Biochemist: Which surface does this 68-residue minibinder cover on its target, a SUKH-4 immunity protein from Micromonospora?

Target: MPDVVRYSESDLRRIFGENVPPGAAELLGVELPREADVFFEAYPAERVGLLAEFPGRLAVGRAWHGVCEVHIDLSDGSLWSVVAADGGSAEVVFMNSDIKRFAIFLRRVHGMAVLAEMEEGPRYHERAEAVRRELAQVDEAATRAGAWWAGIIEEMVAMV

Starting binder: HRKTAKEIIDDLKEKFEDFKALKITEKDVRFTLRAPLPGGKYVYFLKLKTGDLVVVVDEDENVLKWVL

A model of the two together, with the target as the first chain:
Amino acid sequence: MPDVVRYSESDLRRIFGENVPPGAAELLGVELPREADVFFEAYPAERVGLLAEFPGRLAVGRAWHGVCEVHIDLSDGSLWSVVAADGGSAEVVFMNSDIKRFAIFLRRVHGMAVLAEMEEGPRYHERAEAVRRELAQVDEAATRAGAWWAGIIEEMVAMV
Amino acid sequence: HRKTAKEIIDDLKEKFEDFKALKITEKDVRFTLRAPLPGGKYVYFLKLKTGDLVVVVDEDENVLKWVL
Repeated sequence: MPDVVRYSESDLRRIFGENVPPGAAELLGVELPREADVFFEAYPAERVGLLAEFPGRLAVGRAWHGVCEVHIDLSDGSLWSVVAADGGSAEVVFMNSDIKRFAIFLRRVHGMAVLAEMEEGPRYHERAEAVRRELAQVDEAATRAGAWWAGIIEEMVAMV
Repeated sequence: HRKTAKEIIDDLKEKFEDFKALKITEKDVRFTLRAPLPGGKYVYFLKLKTGDLVVVVDEDENVLKWVL
């Protein structure tokens, strides 16, 4: 993945002023892949801002060609996929405990997608299982049943 | 129950004339992935030679929309 999005101190100052919330602290120093296949596309850092419709959230990108938006919960830094439901409500699914762990998942799952195009059969499956185990050590909550990544990882590991 | 790439593509061609006009077949598909979405729906990701096809289905696997 050749391109990354980085957030500067000036980006954080533009978004938050002088009072950066706890959930945004991890943005400094993260290298967020600009794209990770269809799984994620990052917004340009200069376009990231607070959301009138979702107080306490920061939208950092989208997933599945925009079927979902990806938010940081500014209270604790956790990441959530968000789909607007009819009637003005939103449905959410937990993604990751923080943005840095999310970036790791993006890179490793992209690697699995590359292998799926090039490798088949037992060799792919062995490597996919190793990635699944690594990701559970990185962010176990993200790999639990019901979490956004859990379903994706399960499908990729089962791929023949 | 999970659908095959061919079943998804056939459903899309039946329901969406703009999709049918693209003349995509299962032979264009390198791999397929199905993942849950919020609200009991699912996404199908079909990796094509020429792009990434995303298809949203409901809990009964009826196609709702597509994005390429």

Structural biologist: Its four strands cover a largely hydrophobic patch that includes target V38, F39, W64, V67, I152 and M159, bordered by acidic D37, E91, E117 and E155. All structures and outcomes here are computed, with no experimental confirmation.

Biochemist: Take F31V with V43K. Binder F31, in strand 1, rests against target A116, E117 and M159; binder V43, in strand 2, meets target W64. Should these substitutions go into affinity maturation?

Structural biologist: No, they are predicted to undermine binding severely. The mutant has no reliable placement on the target. Losing a ring and putting a charge beside target W64 could both contribute.

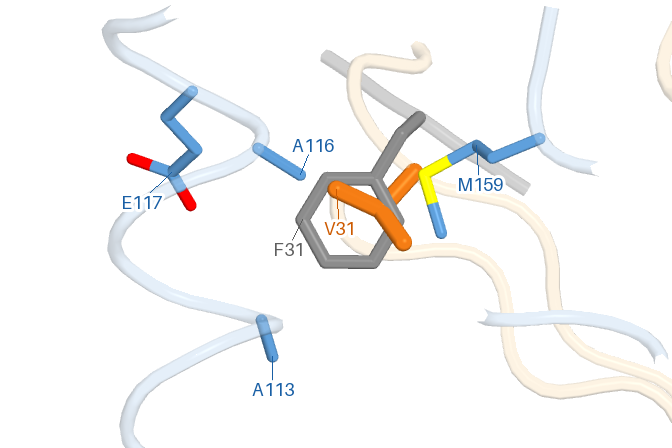
F31V near target A113, A116, E117 and M159, with the old side chain gray, the new one orange and target residues blue. The close-ups each come from a single predicted structure, whose polar contacts are dashed; the text goes by what most predictions agree on, which may be fewer bonds.

Biochemist: Binder K47 touches target E117, and binder D52, in strand 3, hydrogen-bonds through the backbone to target H65. Is K47I with D52H predicted to bind more strongly?

Structural biologist: No, it is predicted to bind far more weakly. Histidine keeps the backbone bond, but isoleucine finds no lasting partner, and binder R30 loses its salt bridge to target E117. Removing a positive charge may weaken the hold on this acidic edge.

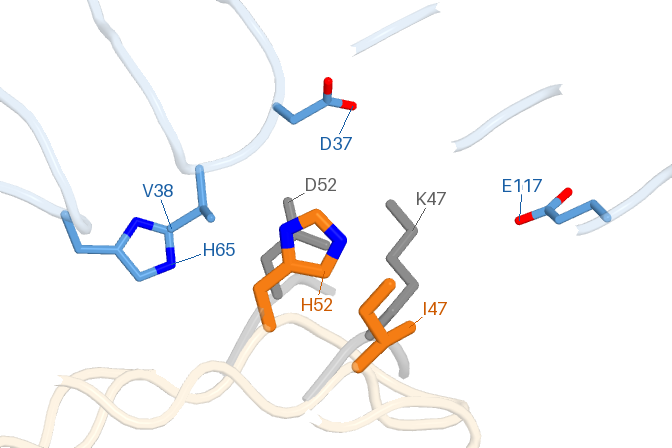
K47I and D52H with target D37, V38, H65 and E117.

Biochemist: Binder A35 sits against target W64 and I152, and binder F45 against target V38 and W64. Would A35E with F45E beat the best design so far?

Structural biologist: Probably not; predicted binding falls short. Binder E35 gains a hydrogen bond to the backbone of target I152, but the new glutamates lie near target E155 and D37, which likely repel them.

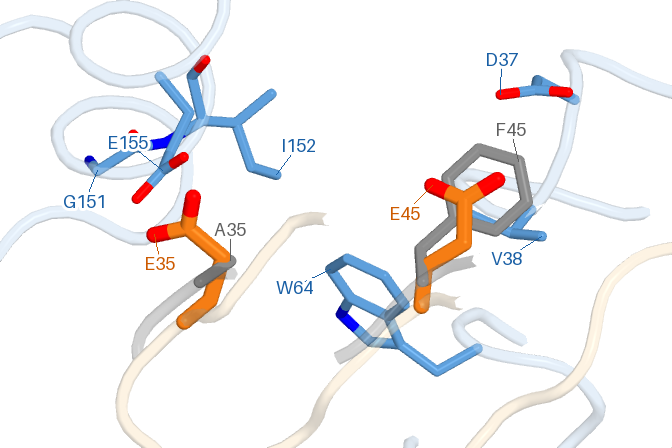
A35E and F45E with target D37, V38, W64, I152 and E155.

Biochemist: Binder L33 nestles among target F39, E155, M156 and M159, sharing that methionine with binder F31. Suppose I claim F31L with L33V binds better. Do you agree?

Structural biologist: I disagree; modelled binding is worse. The leucine reaches only target M159, and the valine only target I152 and E155. Smaller side chains seem unable to span this patch.

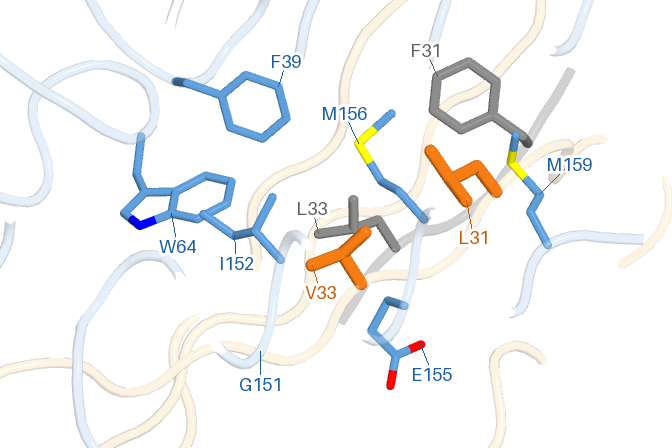
F31L and L33V with target F39, I152, E155, M156 and M159.

Biochemist: Binder R30 pairs with target E117, and binder L37 leans on target V67. Is R30K with L37W enhancing, neutral or detrimental?

Structural biologist: Strongly detrimental to predicted affinity. Lysine only grazes target E117. Tryptophan reaches target W64, V67, C68 and V83, but binder A35 and V56 lose contacts, suggesting that it displaces its neighbours.

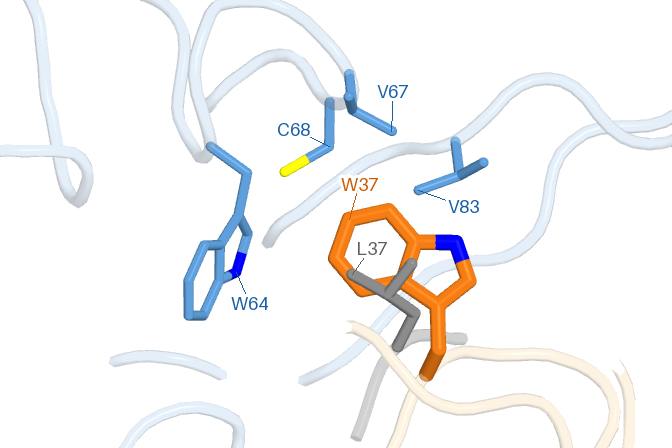
L37W with target W64, V67, C68 and V83.

Biochemist: Binder K47 contacts target E117, while the binder's terminal L68 brushes target H65. Does K47Y with L68H bind less well than the best design so far?

Structural biologist: Yes, less well in the prediction. Tyrosine hydrogen-bonds to target D37 and histidine has no stable contact. Binder F31, L33 and D52 each lose an interaction, which may outweigh the new bond.

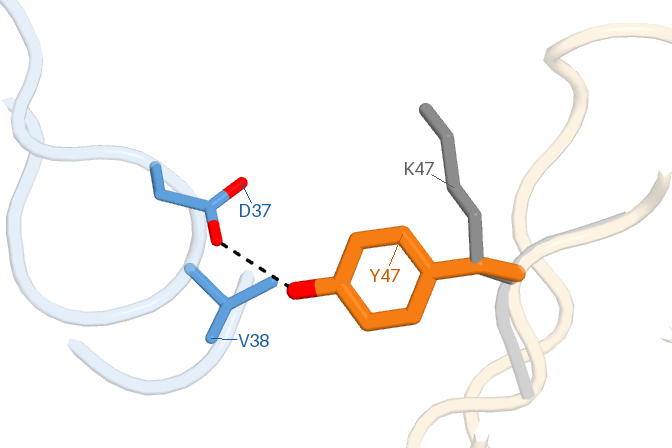
K47Y with target D37 and V38, the old binder superimposed on the new pose.

Biochemist: Binder P36 hardly reaches target G151, and binder F45 lies on target V38 and W64. Should P36E with F45R go forward?

Structural biologist: Yes, the pair is predicted to boost binding, and both substitutions carry forward in the best design so far. Arginine keeps those neighbours and adds a salt bridge to target D37, while glutamate makes no consistent contact. The bridge might help, as might removing proline from a strand, but neither effect is isolated.

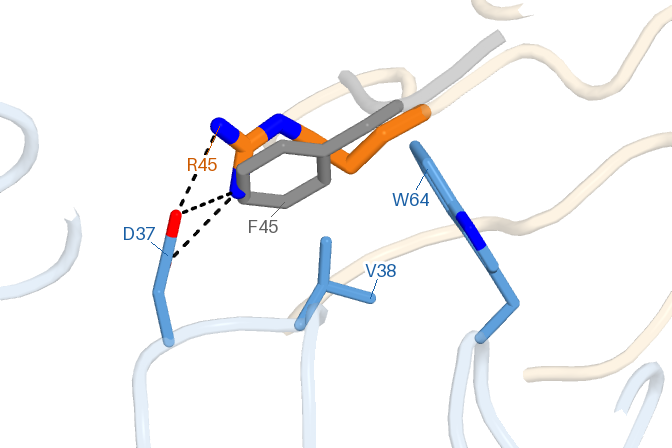
F45R with target D37, V38 and W64.

Biochemist: Binder F31 now touches target E117, and binder L33 meets target F39, W64 and E155. Is F31H with L33H expected to bind more strongly?

Structural biologist: No, weaker binding is expected. Both histidines reach target M159, but position 33 loses its aromatic partners. Histidine is probably too polar for this patch.

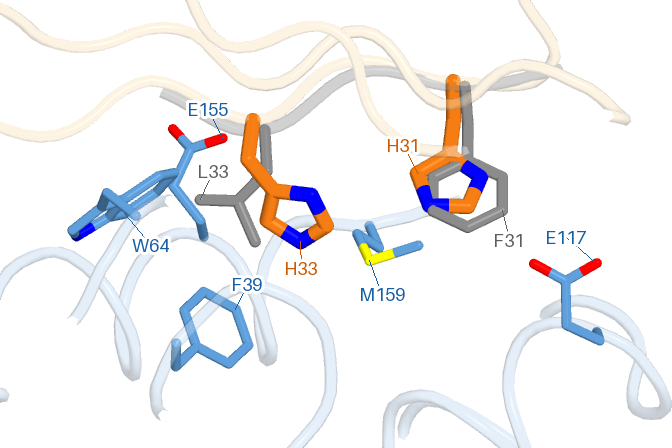
F31H and L33H with target F39, W64, E117, E155 and M159.

Biochemist: Binder R2, in a loop, forms a salt bridge with target E155, and binder V54, in strand 3, contacts target W64 and H65. If built, would R2K with V54I beat the best design so far?

Structural biologist: Probably not; its computed binding is weaker. Lysine keeps the bridge and isoleucine adds target V38, yet binder R30, F31 and L33 lose contacts. Even conservative substitutions may shift how the sheet sits.

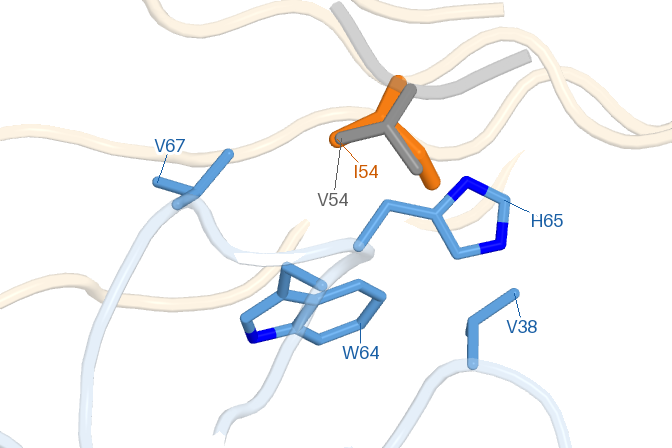
V54I with target V38, W64, H65 and V67.

Biochemist: Binder R30 bridges to target E117, and binder T32 skims target E155. Would you agree that R30Y with T32F makes a better binder?

Structural biologist: No, it is predicted to be worse. Tyrosine holds on to nothing on the target, and phenylalanine only brushes target M159. The rings apparently offer too little to replace the charge pair.

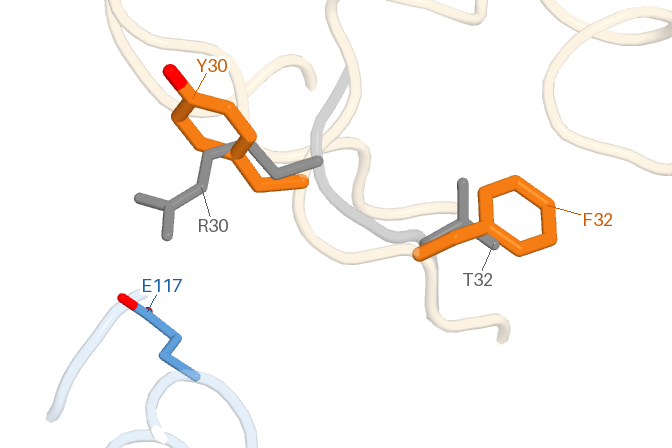
R30Y and T32F with target E117.

Biochemist: Binder L33 lies against target F39, W64 and E155, and binder V56 against target V67. How would you classify L33K with V56I?

Structural biologist: As severely detrimental in the prediction. No dependable bound arrangement emerges, so new contacts are unknown. Burying lysine among aromatic rings is a plausible cause, though V56I could contribute.

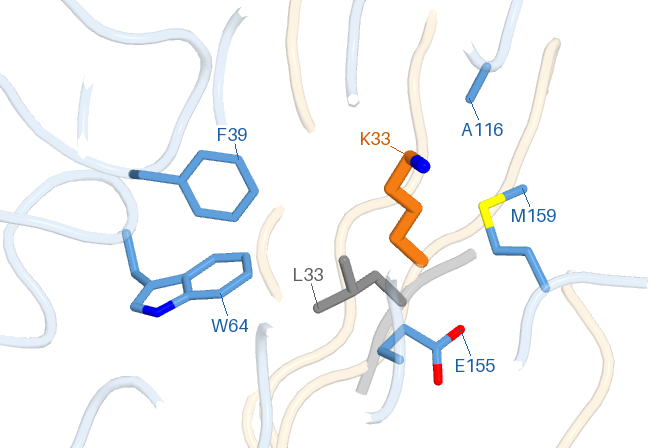
L33K with target F39, W64, A116, E155 and M159.

Biochemist: Binder R34 makes a backbone hydrogen bond to target E155, and binder V54 sits by target W64 and H65. Does R34H with V54F bind less well?

Structural biologist: Yes, predicted binding is far poorer, and the binder's position is uncertain. Phenylalanine may be too large for the valine's space.

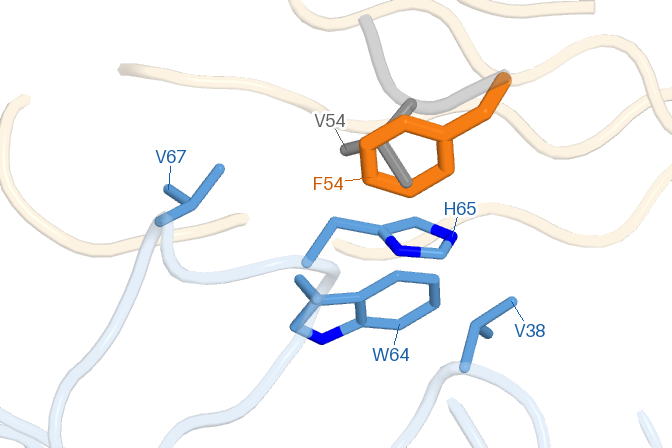
V54F with target V38, W64, H65 and V67.

Biochemist: R34K with V43W changes that same partner of target E155, plus a valine touching target W64. Does this pair belong in affinity maturation?

Structural biologist: No, it is expected to weaken binding greatly. Without a trustworthy complex, I can only suggest that the new tryptophan crowds target W64.

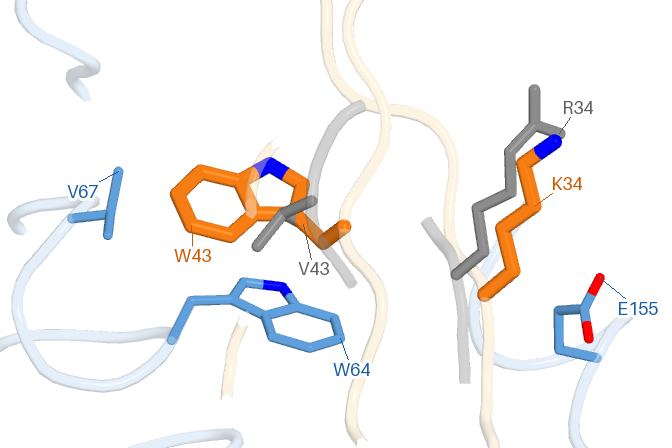
R34K and V43W with target W64, V67 and E155.

Biochemist: Binder L37 now only grazes target V67 and C68, while binder V43 rests on target W64. Is L37F with V43F predicted to bind more strongly?

Structural biologist: No, predicted binding is comparable, so neither is kept. Binder F37 reaches target C68, V83, V93 and W148, and binder F43 meets target W64, V67 and C68. The rings fit, but losing binder R30's salt bridge may offset the added contact.

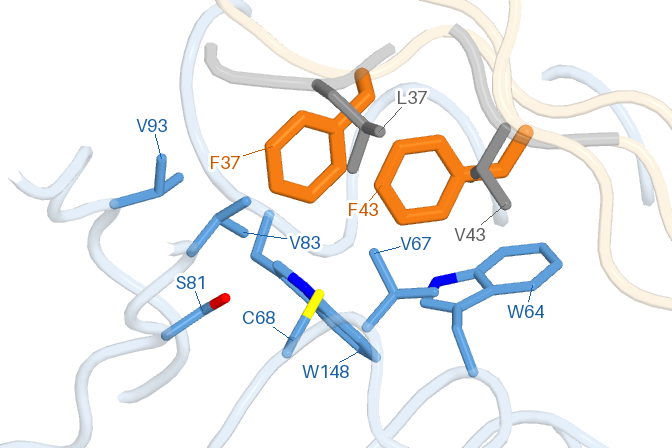
L37F and V43F with target W64, V67, C68, V83, V93 and W148.

Biochemist: Binder A35 touches target W64, and binder G39, in a loop, lies just within reach of target E91. Would A35I with G39Y outdo the best design so far?

Structural biologist: Probably not; it falls far short in the prediction. Both larger residues gain contacts, but binder R2 and R30 lose their salt bridges. The added bulk may lever the binder away elsewhere.

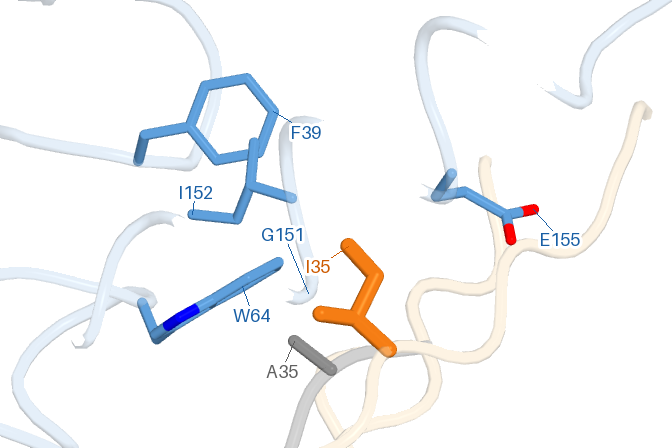
A35I with target F39, W64, G151, I152 and E155.

Biochemist: Binder R30 and R34 engage target E117 and E155, respectively. Say R30D with R34Y binds better: agree or disagree?

Structural biologist: Disagree; modelled binding is much worse. Tyrosine preserves the backbone bond, but aspartate loses the salt bridge. Removing two arginines and adding an acid probably suits this acidic surface poorly.

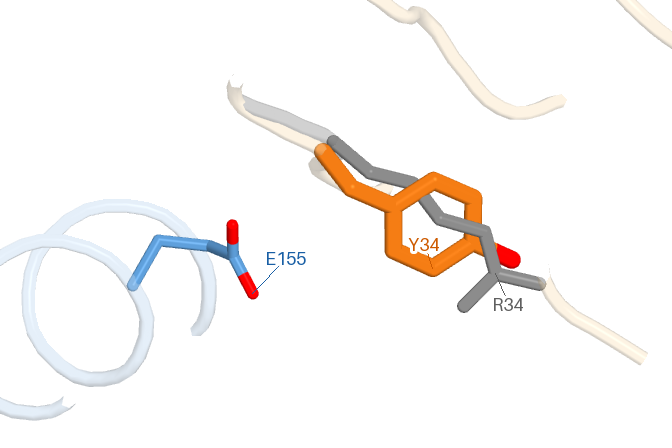
R34Y with target E155.

Biochemist: Binder R34 has its backbone bond to target E155, and binder G39 its faint contact with target E91. Is R34H with G39N enhancing, neutral or detrimental?

Structural biologist: Detrimental to computed affinity. The new residues hydrogen-bond to those same glutamates, but binder R2 loses its salt bridge while binder K47 gains one with target D37. The contacts do not clearly explain the drop.

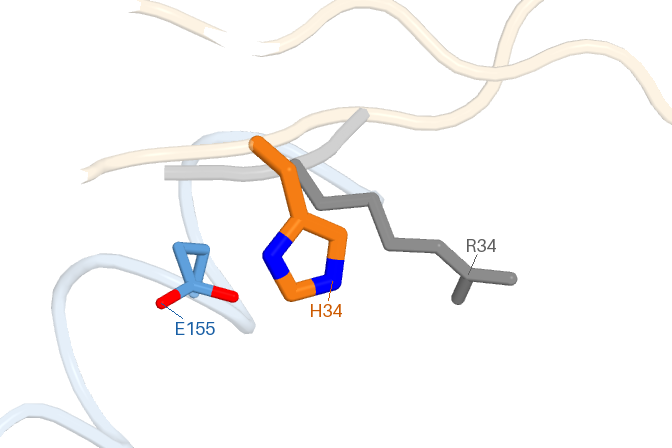
R34H with target E155.

Biochemist: Binder R45 pairs with target D37 and touches target V38 and W64; binder V67, in strand 4, meets target H65. Does R45F with V67I bind less well than the best design so far?

Structural biologist: No, it is predicted to bind better, and both are kept. The restored phenylalanine contacts target D37, V38 and F39, isoleucine stays on target H65, and binder F31 gains target A113 and A116. Closer hydrophobic packing may explain the improvement.

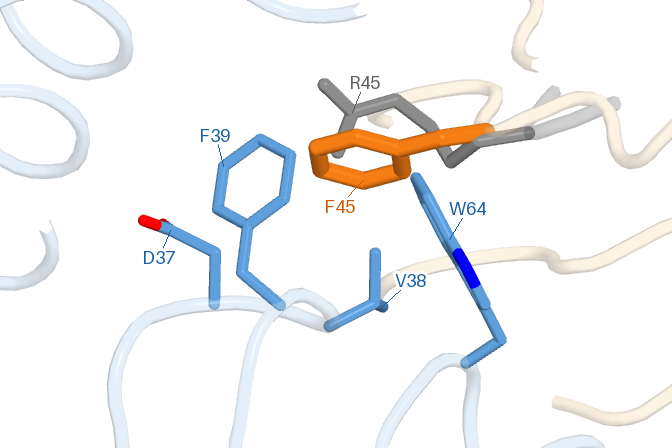
R45F with target D37, V38, F39 and W64.

Biochemist: Which mutant ranks highest overall?

Structural biologist: This one: HRKTAKEIIDDLKEKFEDFKALKITEKDVRFTLRAELPGGKYVYFLKLKTGDLVVVVDEDENVLKWIL

Its interface is confidently modelled, and predicted binding is far better than at the start. It differs only by P36E and V67I, whose separate contributions are unknown.

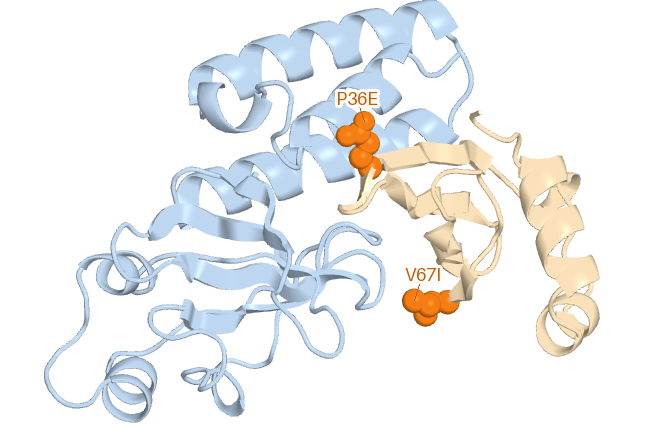
The whole final complex, with the target pale blue, the binder pale orange and the P36E and V67I side chains as orange spheres.

Biochemist: What does this target want from a binder?

Structural biologist: The predictions favor a hydrophobic sheet face. Binder F31 and L33 cover the area around target M159, and compact binder A35, V43 and V54 surround target W64. Binder F45 covers target V38 and F39, although arginine also fits there. Binder L37 and P38 extend the contact to target V67, V83 and V93, while binder I67 rests on target H65.

At the rim, they favor positive side chains, with binder R2 near target E155 and binder R30 or K47 near target E117, along with backbone hydrogen bonds at binder R34 and D52.

Because the substitutions come in pairs, individual blame is tentative. Still, the predictions disfavor new acids facing target acids, smaller or polar residues at binder positions 31 and 33, and extra bulk around target W64, where even the tolerated phenylalanines at binder positions 37 and 43 bring no gain.